# Mutating a minibinder against metallopeptidase ImmA

The target is the metallopeptidase ImmA from Campylobacterales.

Target sequence: MNYAREQFVIAQADIARSKVTNIFPIDPILVAKAYDLEVFTASLPRDVSGQIFYKEKKIFVEATDYITRQVFSIAHEIGHFILHNDGTSHTSKRDTSSSLGLDEKEIEANTFAANLLMPQDEVLRLAGNKYTLDSMASYFGVSSLAMEYRLNKLGVDVYV

Starting binder sequence: MSKEAQELAIEEYNELLLEAMKEKPEMFAPLTGRGLQGEPTKEQKEFAEKMKAAAKAIEKKLQ

Predicted complex (target, then binder):
């Protein structure tokens, strides 16, 4: 993803976040509601973490995922709605989104989700105040794994 | 299961999911906030188990 495209994705995440009260942790369900998207849990196929139906404006996430995983999945599907609404639906596979990262649309949706939930300025503010990884994850309402990945992408040292 | 079979299973399940949402929307309670999901009704729990079984049956059929 080139610099100009990345800045566009970040800007869309900032706009989406501005539609709700800017109190952390950000509630992606309220963000979805601002775009007339409804969010449901369902039993999804084994390798599927999320599903969006663009015309129906419905997001489904795996009912048995931890709440923090569901939160990121919802943010990810909102990203697809804003950035990639060019068909009838999109299915987000666990392996494609986490391990290979070769699909540009998945990279963009992950970038959107990360910036929606964990905006750079707020991450840097907490890191500058020596928050631990776990306390930062708690503050943003994300998993420690997601927080660690975000810090690594921003080039920020993890405080233990 | 091959990637092709997995993608076909996903596509078949997505059709089932949309059809179920159209026919029995009351079986899908929307999420209204972070971690704020009411207790599912008995009917909703039974429906979720049927959907789970359907997903597994589709995967088995396409193996």
């Amino acid at each position: 993803m080139n610099y100009a495209r990345e800045q566009f994705v970040i800007a869309q995440a900032d706009i989406a976040r501005s539609k709700v009260t800017n109190i952390f942790p950000i509630d992606p369900i309220l963000v979805a509601k601002a775009y007339d998207l409804e969010v449901f849990t369902a039993s999804l196929p084994r390798d599927v973490s999320g599903q969006i139906f663009y015309k129906e404006k419905k997001i489904f996430v795996e009912a048995t995922d931890y709440i923090t995983r569901q939160v990121f999945s919802i943010a990810h599907e909102i990203g697809h709605f804003i950035l990639h609404n060019d068909g009838t639906s999109h299915t987000s596979k666990r392996d494609t989104s986490s391990s290979l990262g070769l699909d540009e649309k998945e990279i963009e949706a992950n970038t959107f989700a990360a910036n929606l939930l964990m905006p750079q300025d707020e991450v840097l503010r907490l890191a500058g105040n020596k928050y631990t990884l776990d306390s930062m994850a708690s503050y943003f309402g994300v998993s420690s794994l997601a927080m660690e990945y975000r810090l690594n992408k921003l080039g920020v040292d993890v405080y233990v | 299961m091959s990637k092709e079979a997995q993608e076909l299973a996903i596509e078949e399940y997505n059709e089932l999911l949309l059809e179920a949402m159209k026919e029995k929307p009351e079986m899908f309670a929307p999420l209204t906030g972070r971690g704020l999901q009411g207790e599912p009704t008995k009917e909703q729990k039974e429906f979720a188990e049927k959907m789970k079984a359907a997903a597994k049956a589709i995967e088995k059929k396409l193996q």

All structures here, and all verdicts on whether binding strengthens, weakens or holds, are computed rather than measured.

Trial 1. What happens on mutating the binder's asparagine 14 to glutamine and leucine 17 to glutamate? Both sit in the first helix, where Asn14 hydrogen-bonds to target Gln51 and Thr91, and Leu17 rests on target Phe53 and Phe60. Result: The pair ranks far worse, with no reliable binding pose. A charge against aromatic rings is a plausible cause, though neither mutation is tested alone here.

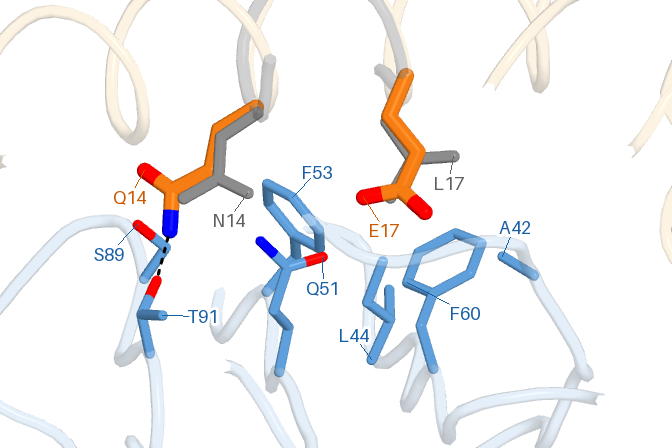
Asparagine 14 to glutamine and leucine 17 to glutamate near target Gln51, Phe53, Phe60 and Thr91, with old side chains gray, new ones orange and target residues blue. Dashes in these pictures mark polar contacts in a single prediction; the text counts only contacts that most of the models share.

Trial 2. How does alanine 29 to leucine fare? This binder loop residue only grazes target Phe40. Result: The mutation is expected to enhance affinity greatly and is carried forward. Leu29 forms a backbone-to-backbone hydrogen bond with target Thr41. Since that bond uses no side-chain atoms, the larger residue may act indirectly, by settling the loop.

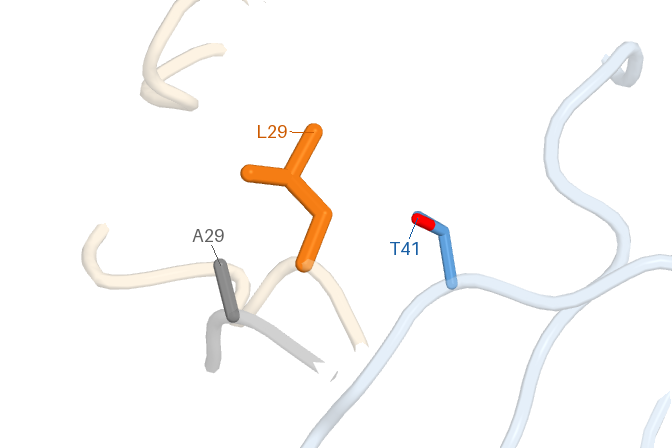
Alanine 29 to leucine beside target Thr41.

Trial 3. What does leucine 17 to aspartate do? The binder's leucine lies against target Phe53 and Phe60. Result: Binding is predicted to be severely impaired, and no dependable pose emerges. A short, charged side chain probably cannot cover these rings, and burying it means stripping away its water.

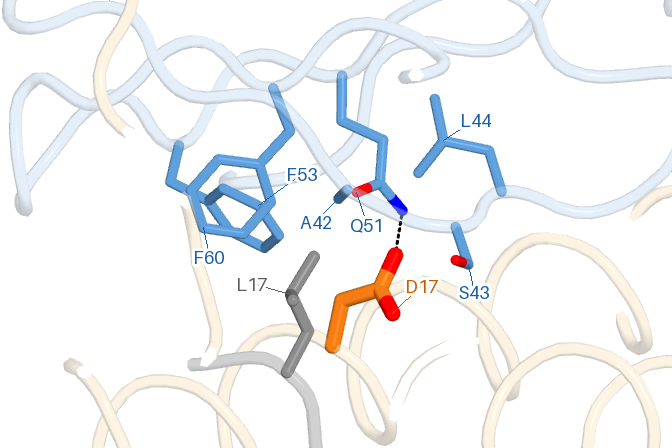
Leucine 17 to aspartate near target Phe53 and Phe60.

Trial 4. What follows from tyrosine 13 to aspartate? From the binder's first helix, Tyr13 hydrogen-bonds to the backbone of target Ser43 and leans on Leu44 and Pro45. Result: The design ranks far lower, and its placement on the target becomes uncertain. Aspartate can accept hydrogen bonds, but it lacks the broad ring that likely suits this nonpolar stretch of target loop.

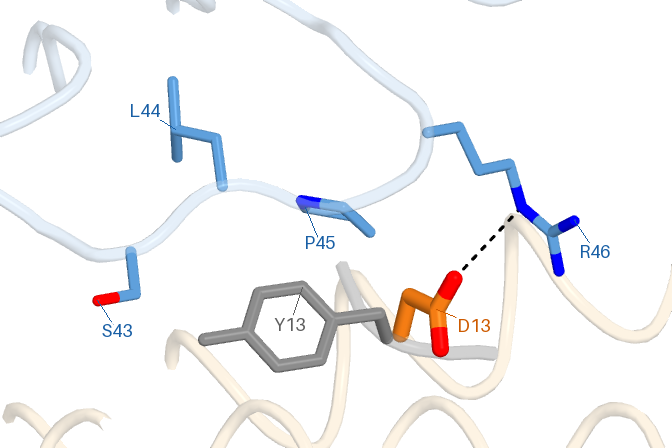
Tyrosine 13 to aspartate beside target Ser43, Leu44 and Pro45.

Trial 5. What is the effect of asparagine 14 to alanine? The binder's asparagine hydrogen-bonds to target Gln51 and Thr91 and touches Phe53. Result: This ranks better and becomes the best design so far. Ala14 keeps only the Phe53 contact, while binder Lys22 gains a salt bridge to target Glu56. The lost hydrogen bonds may not have repaid the cost of burying a polar group, and alanine also favors a helix.

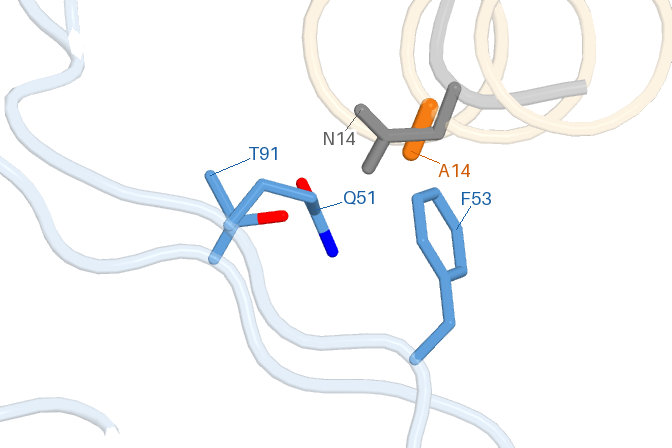
Asparagine 14 to alanine among target Gln51, Phe53 and Thr91.

Trial 6. How does the binder's loop respond to leucine 31 to proline? Leu31 contacts target Val39 and Thr41, and its backbone hydrogen-bonds to that of Val39. Result: A large drop in affinity is expected. Pro31 touches target Ile29, Val39 and Phe40, but the backbone bond is gone. Proline has no amide hydrogen and restricts the chain, which probably spoils pairing with the target strand.

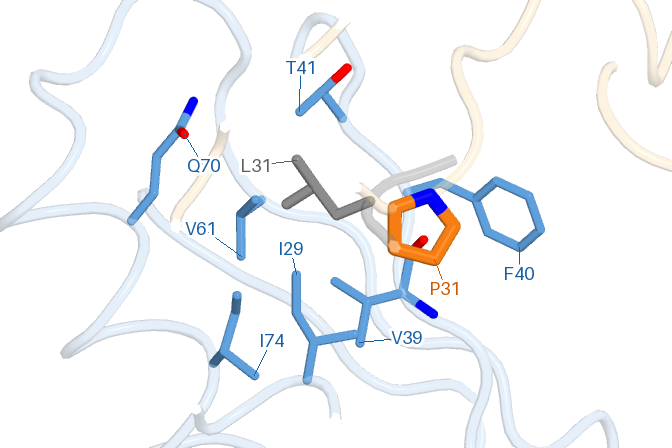
Leucine 31 to proline near target Ile29, Val39, Phe40 and Thr41.

Trial 7. What comes of lysine 3 to tyrosine together with glutamate 7 to tyrosine? Early in the binder's first helix, Lys3 has no lasting target contact, while Glu7 forms a salt bridge with target Lys93. Result: The double mutant ranks much lower. Tyr3 still makes no steady contact, and Tyr7 meets target Thr96 in place of Lys93. Losing the charge pair may contribute, but the two mutations cannot be separated.

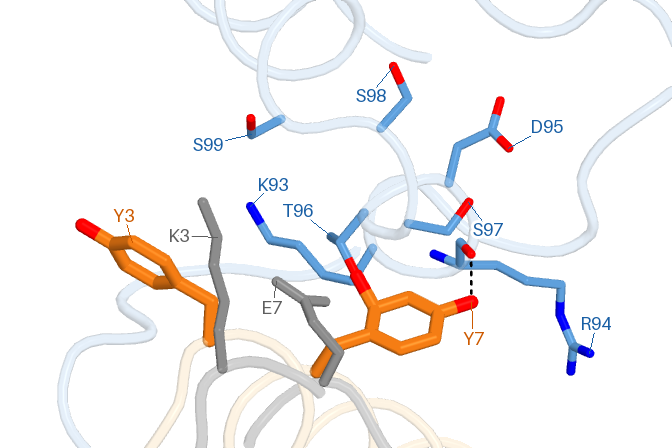
Lysine 3 to tyrosine and glutamate 7 to tyrosine, with target Lys93 through Ser99.

Trial 8. What about tyrosine 13 to phenylalanine? The binder's tyrosine bonds to the backbone of target Ser43 and covers Leu44 and Pro45. Result: Predicted affinity is about unchanged, and tyrosine stays. Phe13 gives up the hydrogen bond but keeps both packing partners. Set beside the aspartate trial, this suggests that the ring matters more than the hydroxyl.

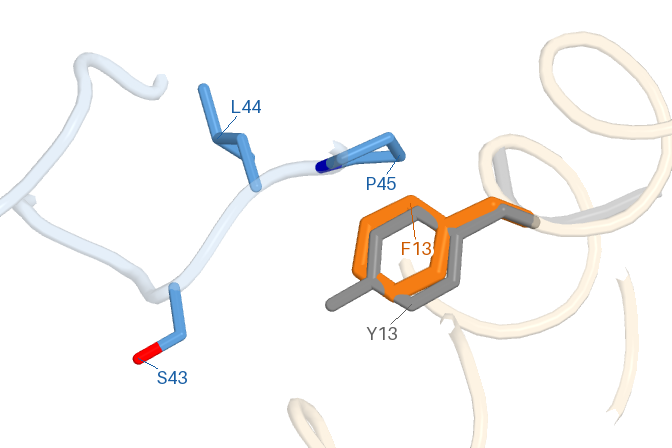
Tyrosine 13 to phenylalanine beside target Ser43, Leu44 and Pro45.

Trial 9. Where does phenylalanine 28 to asparagine lead? This binder loop residue nestles against target Phe40, Ala42 and Phe60. Result: The variant ranks far worse and yields no trustworthy pose. A small polar amide is probably a poor substitute for a ring in this aromatic cluster.

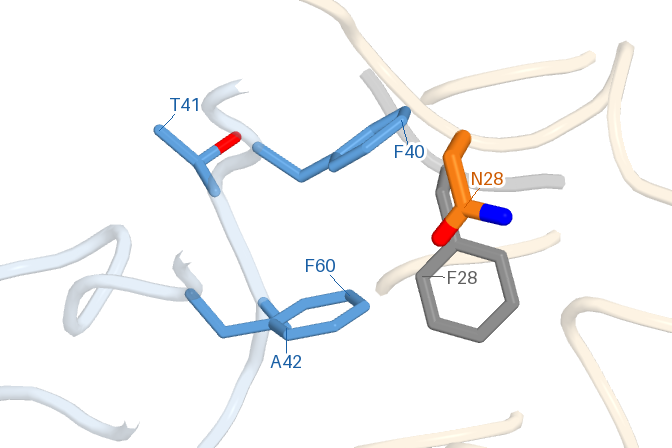
Phenylalanine 28 to asparagine near target Phe40, Ala42 and Phe60.

Trial 10. How do leucine 17 to valine and alanine 48 to glutamine perform together? Binder Leu17 touches target Gln51, Phe53 and Phe60, while Ala48, in the second helix, makes a backbone hydrogen bond to target Ser43. Result: The combination is predicted to impair binding strongly. Val17 still reaches both rings but not Gln51, and Gln48 merely brushes Ser43. Valine's shorter reach, glutamine's bulk or both could be responsible.

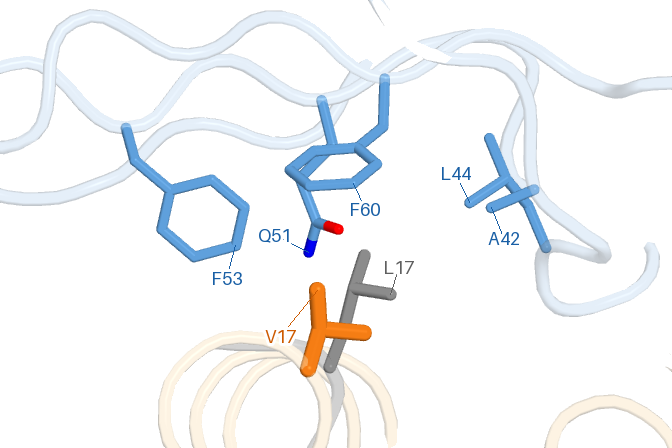
Leucine 17 to valine near target Gln51, Phe53 and Phe60.

Trial 11. What happens with arginine 34 to phenylalanine? In the binder's loop, Arg34 lies along target Pro25, Asp27, Val71 and Gly141, hydrogen-bonding to Asp27 and Gly141. Result: The ranking hardly moves, so arginine is retained. Phe34 keeps the backbone bond to Asp27 and settles against target Pro28, Ile29, Ile67, Val71 and Ile74. The new nonpolar packing may roughly offset what arginine provided.

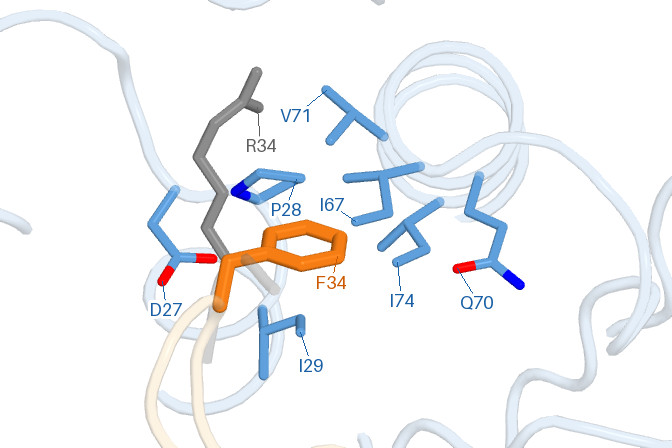
Arginine 34 to phenylalanine near target Asp27, Pro28, Ile29, Ile67, Val71 and Ile74.

Trial 12. What is the joint effect of alanine 14 to glutamate and leucine 31 to isoleucine? Binder Ala14 touches target Phe53, and Leu31 contacts target Val39 and Thr41, with a backbone bond to Val39. Result: Together they are expected to reduce affinity sharply. Ile31 preserves those interactions and adds target Ile29 and Phe40, while Glu14 lies against target Gln51, Phe53 and Lys93. The charge beside Phe53 is the likelier culprit, though this trial cannot clear isoleucine.

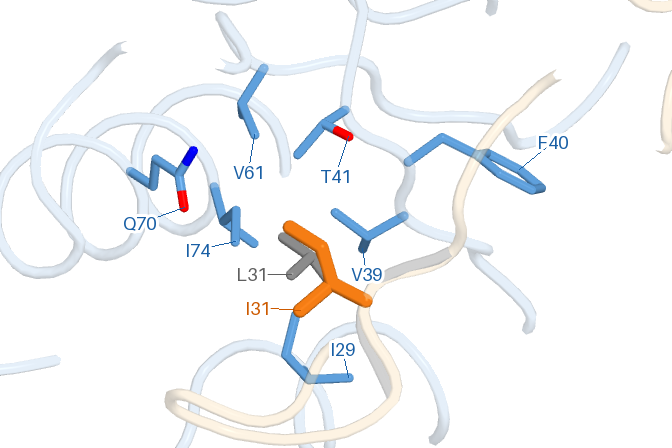
Leucine 31 to isoleucine near target Ile29, Val39, Phe40 and Thr41.

Trial 13. How does leucine 29 to isoleucine compare? The binder's Leu29 shares a backbone hydrogen bond with target Thr41. Result: The two rank about level, and leucine remains. Ile29 loses the bond and only skims target Phe40 and Thr41, so that bond alone seems not to explain leucine's advantage over alanine. The salt bridge from binder Glu7 to target Lys93 also disappears without evident cost.

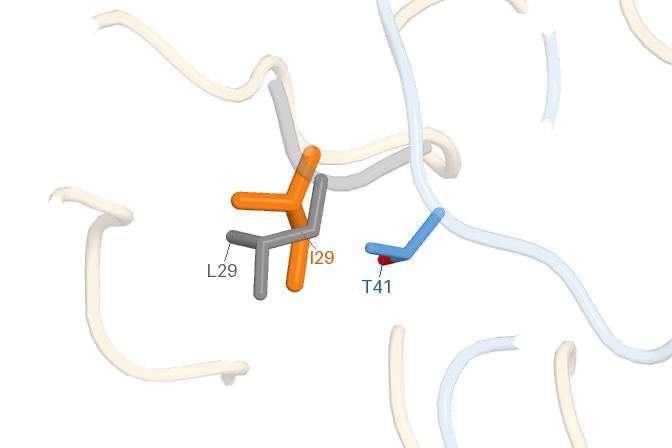
Leucine 29 to isoleucine beside target Thr41.

Trial 14. What does alanine 14 to aspartate bring? The binder's alanine contacts just target Phe53. Result: The design ranks far below the best design so far. Asp14 keeps that contact and hydrogen-bonds to target Gln51, while the salt bridges from binder Glu7 and Lys22 vanish. One hydrogen bond probably cannot pay for a partly buried charge, and aspartate is also a poor helix former.

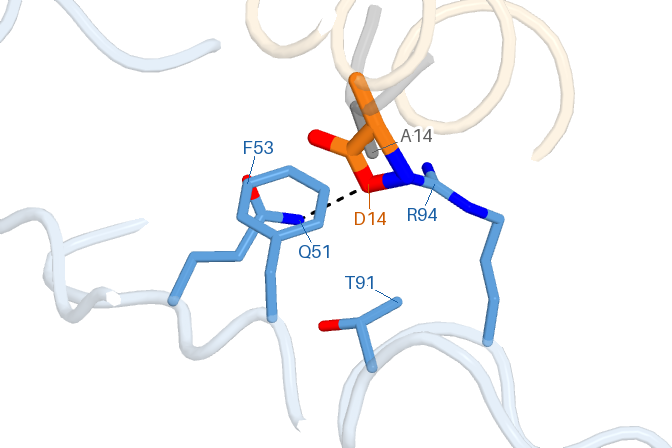
Alanine 14 to aspartate among target Gln51, Phe53 and Thr91.

Trial 15. What do leucine 18 to lysine and alanine 55 to leucine do together? Binder Leu18, in the first helix, touches target Phe53 and Glu56, while Ala55, in the second, has no persistent target contact. Result: The pair is predicted to improve binding and is kept. Lys18 retains both neighbors, and Leu55 reaches target Leu44 and Pro45. The added nonpolar cover may help, as may a positive charge near Glu56, but neither mutation can be credited alone.

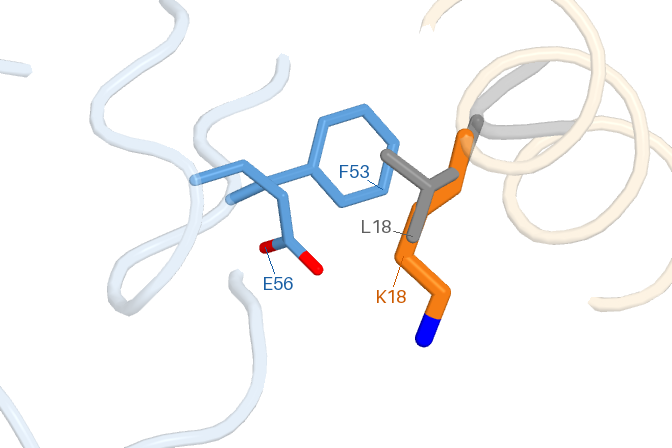
Leucine 18 to lysine beside target Phe53 and Glu56.

Trial 16. What changes with alanine 14 to phenylalanine? The binder's Ala14 rests on target Phe53. Result: Affinity is expected to stay about the same, and alanine is kept. Phe14 spreads over target Leu44, Pro45, Val48, Gln51, Phe53 and Thr91, but binder Tyr13, Leu17 and Met21 lose contact with target Leu44, Phe53 and Phe40, respectively. These gains and losses may cancel, suggesting that polarity matters more than size here.

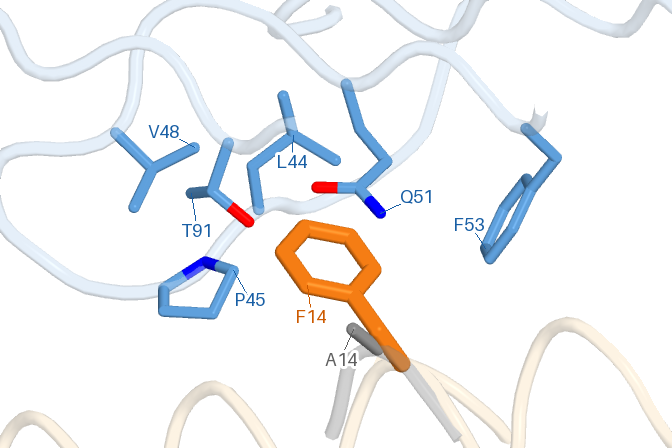
Alanine 14 to phenylalanine among target Leu44, Pro45, Val48, Gln51, Phe53 and Thr91.

The best design overall comes from trial 15 and ranks far better than the start, with a confidently predicted interface. It carries asparagine 14 to alanine, leucine 18 to lysine, alanine 29 to leucine and alanine 55 to leucine.

Final binder sequence: MSKEAQELAIEEYAELLKEAMKEKPEMFLPLTGRGLQGEPTKEQKEFAEKMKAALKAIEKKLQ

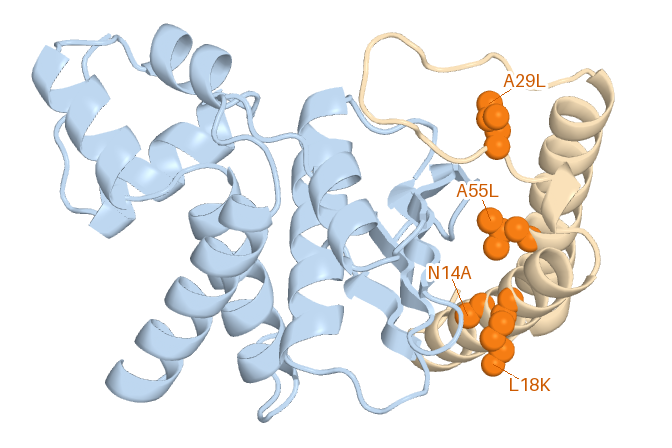
The final complex, with the target pale blue, the binder pale orange and side chains that differ from the start as orange spheres.

What does this target want from a binder? The predictions favor nonpolar cover for target Phe40, Phe53 and Phe60, supplied by binder Leu17, Phe28 and the untested Met21. They favor an aromatic ring at binder position 13 against target Leu44 and Pro45, and a nonpolar residue, small or large, at 14. In the binder's loop, they favor a backbone at 31 that can bond to target Val39, and leucine or isoleucine at 29, although the final contacts do not explain that preference. Lys18 and Leu55 are favored as a pair, while position 34 accepts arginine or phenylalanine. The predictions argue against aspartate at binder positions 13, 14 or 17, asparagine at 28, proline at 31, and tyrosines at both 3 and 7.